Student: The target is dephospho-CoA kinase from Candidatus Bipolaricaulota. What site does our 76-residue minibinder cover?

The target's sequence: MLIVGLAGGIATGKSLIAQEIAKLPGVAVVDADKIAWETYRKNTETYRKLVARFGEKILSADGEIDRKKLGALVFSDSEAREFVNATVHPAVQAALEKIAEAHRAQGTKLLVIEAALLLESPYVSREFFDYIVLVNAPREVQIQRLIERSGLVPEEARRRVESQTPSEVLAGRADFVLDTSGTIEETLKRARALFGKLLARVRE

The starting binder's sequence: MSIEEISKKLLEQSEEALENLIRFFEENSDDDEKQEKLIFEFLYLARRYIKLSPNSENGKEFIEIINLIYFLFRPY

Predicted starting complex, target first:
Amino acid sequence: MLIVGLAGGIATGKSLIAQEIAKLPGVAVVDADKIAWETYRKNTETYRKLVARFGEKILSADGEIDRKKLGALVFSDSEAREFVNATVHPAVQAALEKIAEAHRAQGTKLLVIEAALLLESPYVSREFFDYIVLVNAPREVQIQRLIERSGLVPEEARRRVESQTPSEVLAGRADFVLDTSGTIEETLKRARALFGKLLARVRE
Amino acid sequence: MSIEEISKKLLEQSEEALENLIRFFEENSDDDEKQEKLIFEFLYLARRYIKLSPNSENGKEFIEIINLIYFLFRPY
């Protein structure tokens, strides 16, 4: 089994690519950001450690961790940030390893881990992945897609795209770059060709 | 304006944006649109500061905060 990271920023078309490649035989797609959030749900070890350190004041009415309340504490306090990072990093890594083991046992050939932060995140080791694919589009294409899809004024759309790490930096960290500036049909054809090639690299 | 003067201005703007974001979170508001705007404002300014001052203590601190913002809020 090969493990492939699928990264992409604002309005690059990553979700479209993920949906298409999930249809390929032997391919499974999982959302790493959703898995990360599950690691601190109520009744987890991470949850207990965070509540013990910060108190019940970080909880919402339903007893789950309130991300806004936790954020307010950790953004201004370096010791709090250090504790959260030391608690969360091992939990996320262990969760991803467990999912990879389950998929390997199922006979999955290509496990694709979709994450917005994959190329920038300290939470997942780069060596966990056999390959990393960056889904990318030119800056102007991303801006135009945001204007058309979200109704943002052009200045706001530009600011959001410019809040990301530059695409050339991210491309330097990826094994493959999948450009989505063409038509949906052309993009999906390129995605199927790339992931078909990666499937062919799986040792039987 | 010198690179040092630009960097100092970006640091001040980034710190103000972060303070506004922290204050918003302390208010425990349900305004998701305002939250998103405040997050992207900080990300925009902080990343520009980091580009100009990559080895500074403030740059290292902003990287840690950016990583936690992404982990907690996934702004994409």
């Amino acid at each position: 089994m090969l493990i492939v990271g699928l990264a992409g920023g604002i309005a690059t078309g990553k979700s479209l690519i993920a949906q298409e490649i999930a249809k390929l035989p032997g391919v499974a797609v999982v959302d790493a950001d959703k898995i990360a959030w599950e690691t601190y749900r109520k009744n987890t070890e991470t949850y207990r450690k965070l509540v013990a350190r910060f108190g019940e004041k970080i909880l919402s009415a339903d007893g789950e961790i309130d991300r806004k309340k936790l954020g307010a504490l950790v953004f201004s306090d370096s010791e709090a940030r250090e504790f959260v990072n030391a608690t969360v990093h091992p939990a996320v890594q262990a969760a991803l390893e467990k999912i990879a083991e389950a998929h390997r046992a199922q006979g999955t050939k290509l496990l694709v881990i979709e994450a917005a932060l994959l190329l920038e995140s300290p939470y997942v080791s780069r060596e966990f992945f056999d390959y990393i694919v960056l889904v990318n589009a030119p800056r102007e294409v991303q801006i135009q897609r945001l204007i058309e899809r979200s109704g943002l004024v052009p200045e706001e759309a530009r600011r959001r795209v410019e809040s990301q790490t530059p695409s050339e930096v991210l491309a330097g960290r990826a094994d493959f770059v999948l450009d989505t500036s063409g038509t949906i049909e052309e993009t999906l054809k390129r995605a199927r060709a790339l992931f078909g090639k990666l499937l062919a690299r799986v040792r039987e | 304006m010198s690179i040092e003067e630009i960097s100092k201005k970006l640091l001040e703007q980034s710190e103000e944006a972060l303070e506004n974001l922290i204050r918003f979170f302390e208010e425990n508001s349900d305004d998701d649109e305002k939250q998103e705007k405040l997050i992207f404002e900080f990300l925009y300014l902080a990343r520009r500061y980091i580009k100009l001052s990559p080895n500074s203590e403030n740059g290292k601190e902003f990287i840690e905060i950016i990583n936690l913002i992404y982990f907690l809020f996934r702004p994409y």

Tutor: The site spans target helices and loops, with hydrophobic patches among many charged side chains. All structures and outcomes here are computed, so the verdicts reflect predictions rather than measured affinities.

Student: Each design edits the best binder so far, our working design. What is the expected effect of p.Leu18Pro/p.Ser29Gln/p.Arg47Gln?

Tutor: It is expected to diminish binding greatly. Binder Arg47, in helix 2, forms a salt bridge with target Glu120 that neutral glutamine loses, while binder residue 29 shifts its hydrogen bonding from target Lys68 to Ala72. Proline may also distort helix 1, but no edit is isolated.

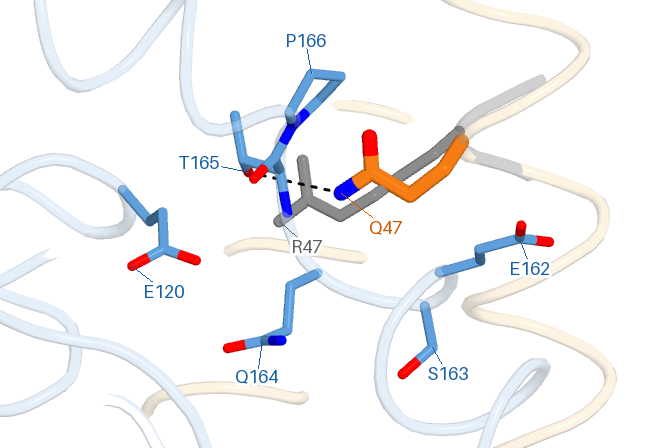
The p.Arg47Gln edit, with the old side chain gray, the new one orange, and target residues including Glu120, Ser163 and Thr165 blue. In every panel, a dashed line is a polar contact in that particular model; only those that persist from model to model count as bonds in the text.

Student: How should p.Leu18Ile/p.Asp32Glu/p.Tyr76Asp rank against the working design?

Tutor: Far below it, by prediction. The binder's terminal Tyr76 rests against target Ile10 and Gln164, a place that may suit a ring better than a small acid. The variant cannot be placed reliably, so its contacts are unknown.

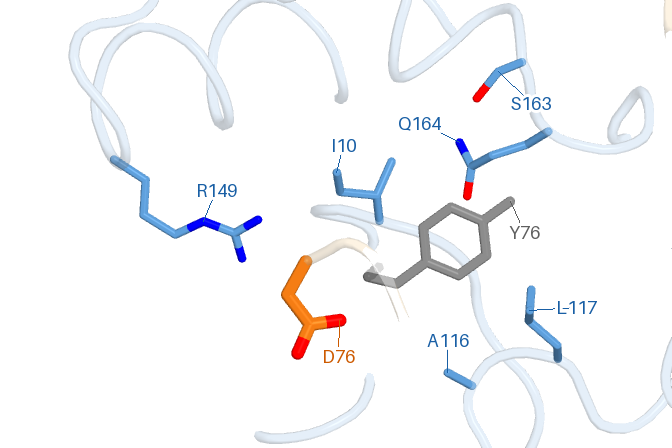
The p.Tyr76Asp edit, with target Ile10, Leu117 and Gln164.

Student: If p.Ile22Met/p.Glu61Asp/p.Phe73Leu were the only difference, would binding remain the same?

Tutor: No, it is predicted to decrease sharply. Binder Ile22 and Phe73 both meet target Phe75, and binder Glu61 pairs with target Arg81. Reshaping that cluster while shortening the acid could loosen both, though no dependable complex emerges to show it.

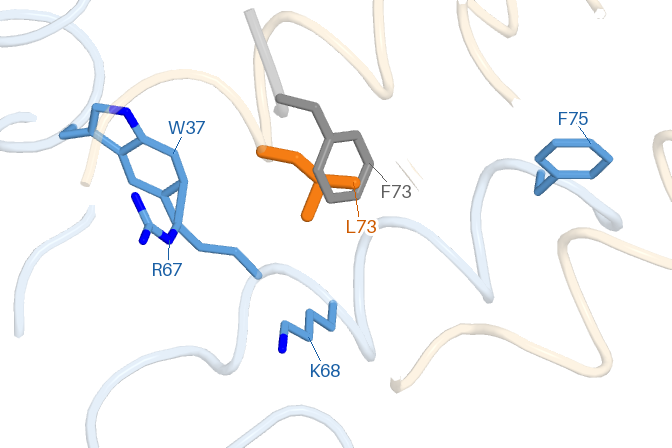
The p.Phe73Leu edit, with target Arg67, Lys68 and Phe75.

Student: Would p.Leu21Met/p.Glu41Arg/p.Ile65Val/p.Tyr76Glu outcompete the working design?

Tutor: No, it is predicted to lose heavily. Binder Glu41 pairs with target Arg159, which arginine might repel. The edits also trim a contact partner of target Phe75 and replace the ring beside target Ile10 with an acid. The resulting arrangement is uncertain.

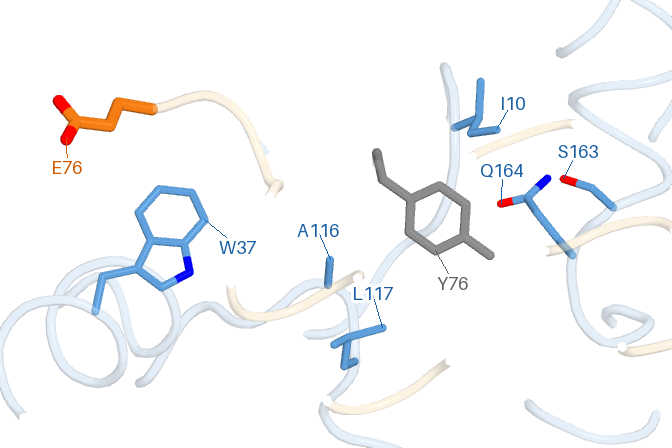
The p.Tyr76Glu edit, laid onto the earlier design's pose, with target Ile10, Leu117 and Gln164.

Student: Will p.Phe25Leu let the binder engage the target more strongly?

Tutor: Yes, more strongly in the prediction, and it joins the working design. In helix 1, leucine keeps phenylalanine's contacts with target Lys68, Ala72 and Phe75 but leaves Gly71. Binder Leu21 and Leu72 now reach target Phe75, suggesting that the smaller hydrophobic side chain lets its neighbours settle around that ring.

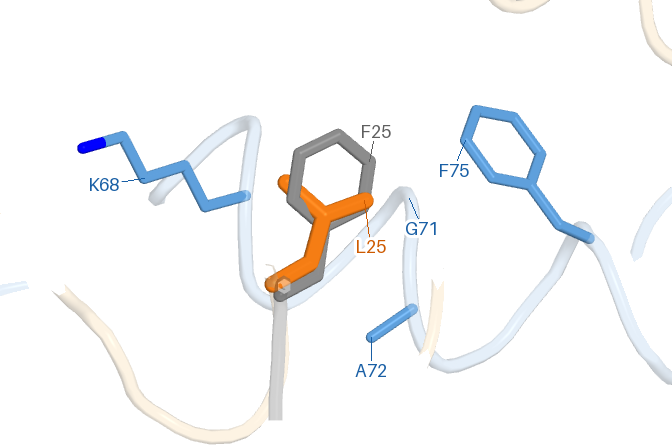
The p.Phe25Leu edit, with target Lys68, Gly71, Ala72 and Phe75.

Student: What effect should I expect from p.Leu18Tyr/p.Asn28Gly/p.Phe71Gln?

Tutor: Binding is expected to diminish greatly. Binder Phe71, in helix 3, sits among target Ala36, Tyr40, Val88 and Tyr123. Glutamine retains only Tyr123 and adds a hydrogen bond to target His89. Lost hydrophobic contact, or a looser loop at binder Gly28, may outweigh binder Tyr18's new bonds to the target backbone.

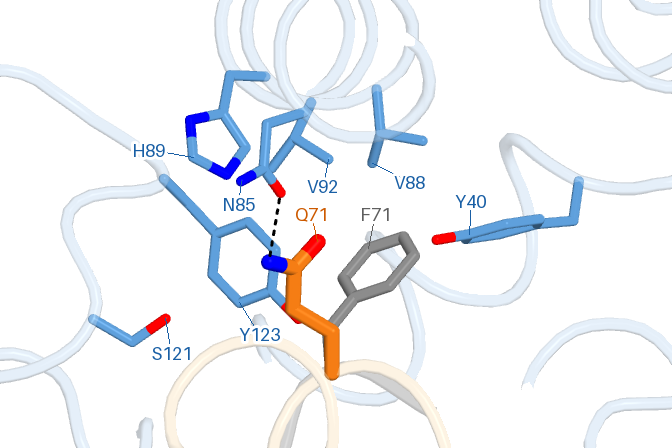
The p.Phe71Gln edit, with target Tyr40, Val88, His89 and Tyr123.

Student: Where does p.Ile3Glu/p.Arg47Gln/p.Tyr70His rank?

Tutor: Above the working design in predicted binding, so all three edits carry forward. Binder Gln47 stays against target Ser163 and Gln164 but loses arginine's salt bridge and hydrogen bonds. Binder His70 meets target Leu117 as tyrosine does, and binder residue 3 has no stable contact either way. These contacts don't explain the gain, but p.Arg47Gln alone now seems unlikely to account for the first design's drop.

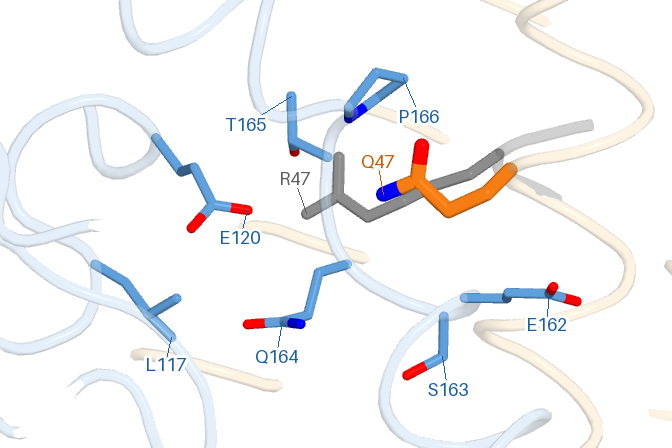
The p.Arg47Gln edit, with target Glu120, Ser163, Gln164 and Thr165.

Student: With p.Phe40Leu/p.Glu41Pro/p.Glu61Asp/p.Ile69Asn, would binding stay the same?

Tutor: No, predicted binding falls steeply, with no trustworthy placement. Binder Phe40 lies against target Ile10 and Arg160, and binder Ile69 against target Phe75. Shrinking one and making the other polar could weaken both patches, while proline removes the acid facing target Arg159 and may bend helix 2.

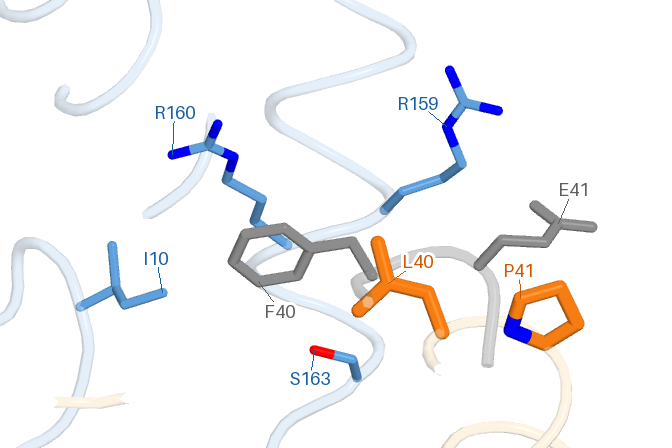
The p.Phe40Leu/p.Glu41Pro edits, with target Ile10, Arg159 and Arg160.

Student: Would p.Phe71Met outcompete the working design?

Tutor: Plausibly not; they are predicted to be evenly matched, so it is not kept. Methionine preserves the Val88 contact and the backbone hydrogen bond to Trp37 on the target, while leaving Ala36, Tyr40 and Tyr123. A flexible hydrophobic chain apparently substitutes for the ring.

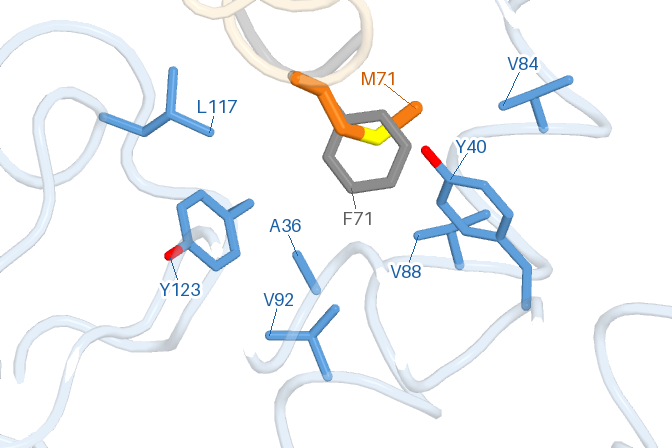
The p.Phe71Met edit, with target Ala36, Tyr40, Val88 and Tyr123.

Student: Will p.Glu41Asn/p.Leu43Ala/p.Glu61Met make the binder engage more strongly?

Tutor: No, about as strongly by prediction, and the working design stands. Binder Asn41 replaces the salt bridge to target Arg159 with a hydrogen bond, Ala43 still meets target Ser163, and Met61 loses the bridge to target Arg81. New contacts from binder Glu64 to target Arg81 and Asn85 may compensate.

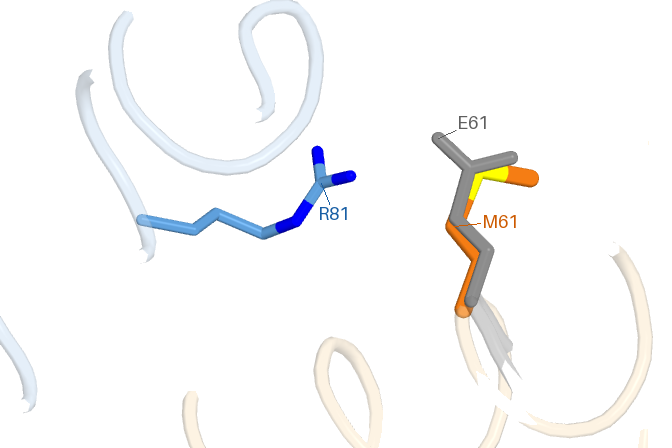
The p.Glu61Met edit, with target Arg81.

Student: What is p.Leu43Ala/p.Asn67Met/p.Phe71Met/p.Pro75Val expected to do?

Tutor: It is expected to enhance binding, and becomes the working design. In helix 3, binder Asn67 contacts target Pro122 and Tyr123, whereas methionine spreads across Leu117, Glu120, Ser121 and Tyr123. Its longer nonpolar chain plausibly helps, since the edits at binder positions 43 and 71 also appear in neutral designs. However, binder Val75 now grazes target Ile10 and binder His70 gains a hydrogen bond to target Asp33, so the credit belongs to the set.

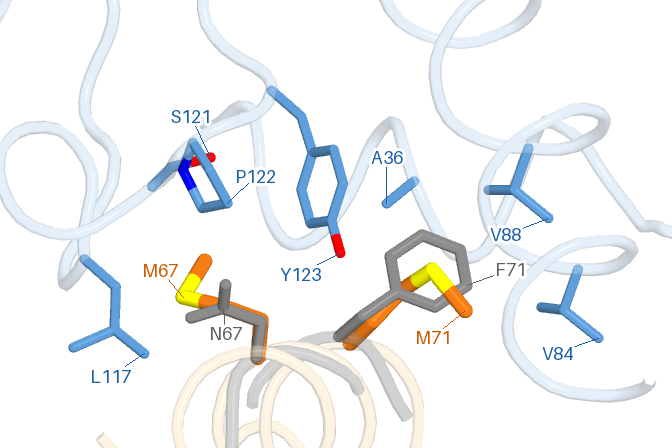
The p.Phe71Met/p.Asn67Met edits, with target Val88, Leu117, Ser121 and Tyr123.

Student: How should p.Lys37Arg/p.Ile66Asp/p.Leu68Phe/p.Phe73Asn be ranked?

Tutor: Far below the working design in the prediction. Binder Leu68 and Phe73 both adjoin target Phe75. Enlarging one and making the other polar might spoil the fit, and Asp66 might destabilize binder helix 3. The modelled complex is too uncertain to tell.

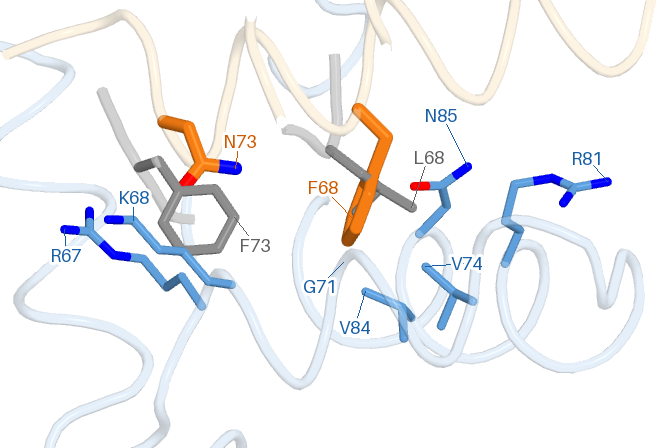
The p.Leu68Phe/p.Phe73Asn edits, with target Arg67, Lys68, Val74 and Arg81.

Student: Would binding be unchanged by p.Asp30Ser/p.Phe40Gln/p.Tyr44Leu/p.Leu72Trp?

Tutor: No, it is computed to decrease greatly. Binder Gln40 trades the ring's contacts with target Ile10 and Arg160 for hydrogen bonds to Glu156 and Arg159. Binder Trp72 meets target Leu70, Gly71 and Val84 instead of Phe75, while binder Leu44 keeps tyrosine's partners. Salt bridges to target Arg159 and Arg160 also vanish, so several losses may add up.

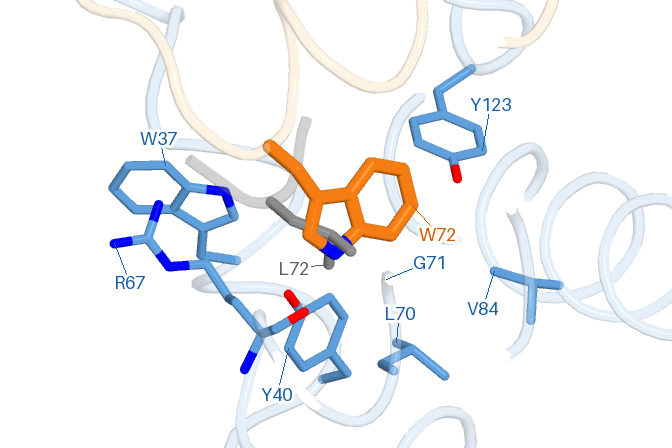
The p.Leu72Trp edit, with target Arg67, Leu70, Gly71 and Val84.

Student: Would p.Leu21Arg/p.Glu41Asp/p.Glu61Asn/p.Ile69Val outcompete the working design?

Tutor: No, it is predicted to lose by a wide margin. Binder Asp41 and Val69 keep their partners, but Arg21 leaves target Phe75 and Asn61 leaves target Arg81. Binder Ile65 also loses Phe75. Since an earlier design tolerates losing the Arg81 bridge, thinner hydrophobic cover around Phe75 seems the likelier cause.

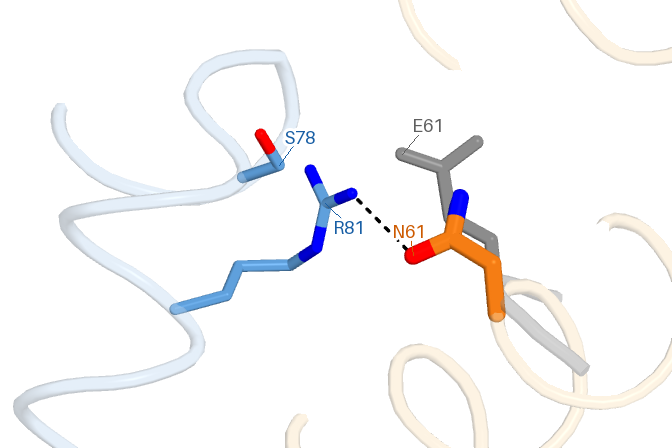
The p.Glu61Asn edit, with target Ser78 and Arg81.

Student: Will p.Ile22Thr/p.Glu64Gln/p.Arg74Met/p.Tyr76His engage the target more strongly?

Tutor: No, less strongly, as modelled. Binder Thr22 meets target Ala72 instead of Phe75 and Ser76. In the binder's tail, uncharged Met74 loses the salt bridge to target Asp31, and His76 only brushes target Ile10, giving up tyrosine's contacts with Leu117, Ser163 and Gln164. Any of these could contribute.

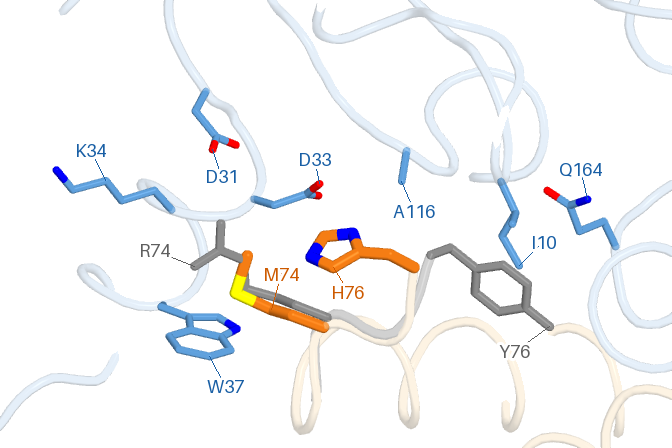
The p.Tyr76His/p.Arg74Met edits, with target Ile10, Asp31, Asp33 and Trp37.

Student: What is the expected effect of p.Glu26Leu/p.Glu41Phe/p.Met67Leu/p.Leu68Ile?

Tutor: Binding is expected to diminish sharply. Phenylalanine cannot keep the salt bridge to target Arg159. Altered branching at binder positions 67 and 68 may also fit poorly against target Tyr123 and Val74, despite staying hydrophobic. Without a credible placement, that remains conjecture.

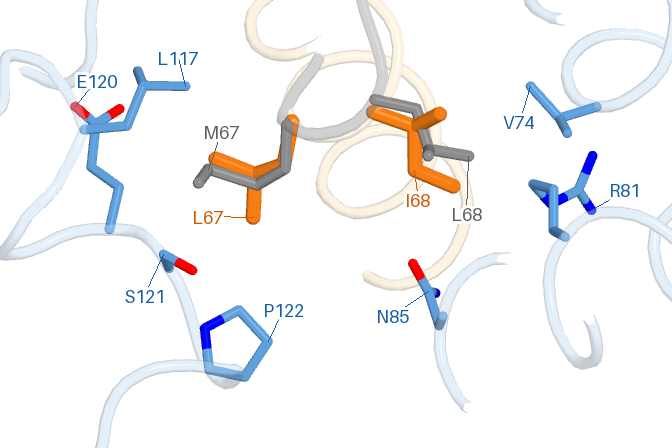
The p.Leu68Ile/p.Met67Leu edits, with target Val74, Arg81, Leu117 and Glu120.

Student: Where would p.Glu41Asn/p.Ile63Arg/p.Tyr76Phe rank?

Tutor: Level with the working design by prediction, so nothing carries forward. Binder Phe76 keeps target Leu117 but loses tyrosine's other contacts, including hydrogen bonds to target Ser163. Binder Asn41 gives up its salt bridge, and position 63 is peripheral. Those polar interactions appear dispensable in this combination.

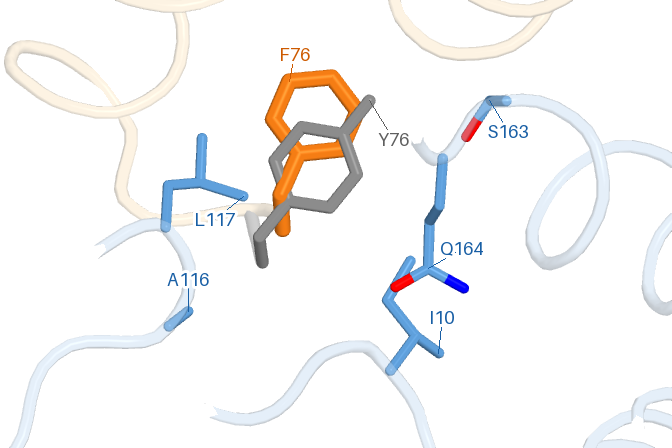
The p.Tyr76Phe edit, with target Ile10, Leu117 and Ser163.

Student: If p.Leu25Arg/p.Glu41Ala/p.Phe73Trp/p.Tyr76Phe were the only difference, would binding remain the same?

Tutor: No, a large decrease is predicted. Binder Arg25 and Trp73 gain hydrogen bonds to the target backbone, but binder residues 73 and 68 lose target Phe75. Phe76 and a missing bridge at binder position 41 are tolerated in the previous design, so I suspect the added charge and bulk around Phe75.

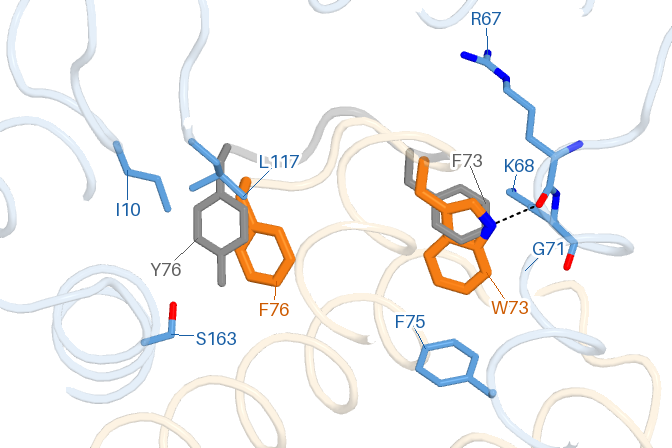
The p.Tyr76Phe/p.Phe73Trp edits, with target Arg67, Lys68, Phe75 and Leu117.

Student: Which design is best overall?

Tutor: The one carrying p.Ile3Glu/p.Phe25Leu/p.Leu43Ala/p.Arg47Gln/p.Asn67Met/p.Tyr70His/p.Phe71Met/p.Pro75Val. It ranks far above the start in predicted binding, with a confidently modelled interface.

Its sequence: MSEEEISKKLLEQSEEALENLIRFLEENSDDDEKQEKLIFEFAYLAQRYIKLSPNSENGKEFIEIIMLIHMLFRVY

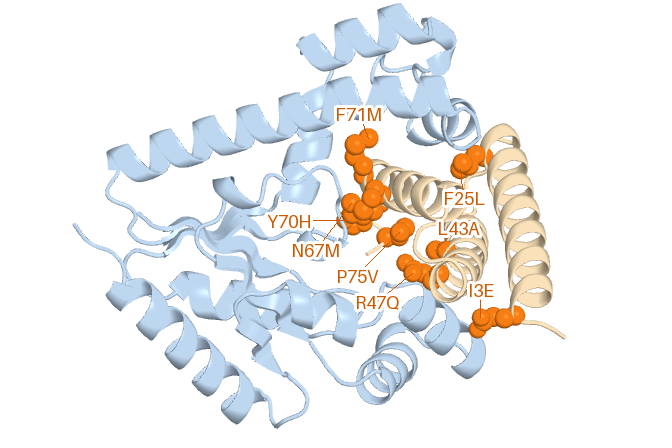
The whole final complex, with the target pale blue, the binder pale orange, and side chains that differ from the start as orange spheres.

Student: So what does this target want from a binder?

Tutor: The predictions favor hydrophobic side chains around target Phe75, supplied by binder Leu21, Ile22, Leu25, Ile65, Leu68, Ile69, Leu72 and Phe73. Leucine at 25 is the only gain isolated to one edit. The favored combination also puts binder Met67 along the target loop containing Tyr123, while either methionine or phenylalanine at binder position 71 suits target Val88.

Around these, the best model places binder Phe40 against target Ile10 and Arg160, Tyr76 against target Leu117, and Arg74 opposite target Asp31. Phenylalanine can serve at binder position 76, and the acids at 41 and 61 are replaceable in some combinations.

The predictions disfavor designs with prolines inside helices, acids at binder position 76, polar replacements at 40 or 71, and polar or oversized side chains around target Phe75. Those warnings are inferences from grouped edits, but they suggest preserving hydrophobic fit before adding hydrogen bonds.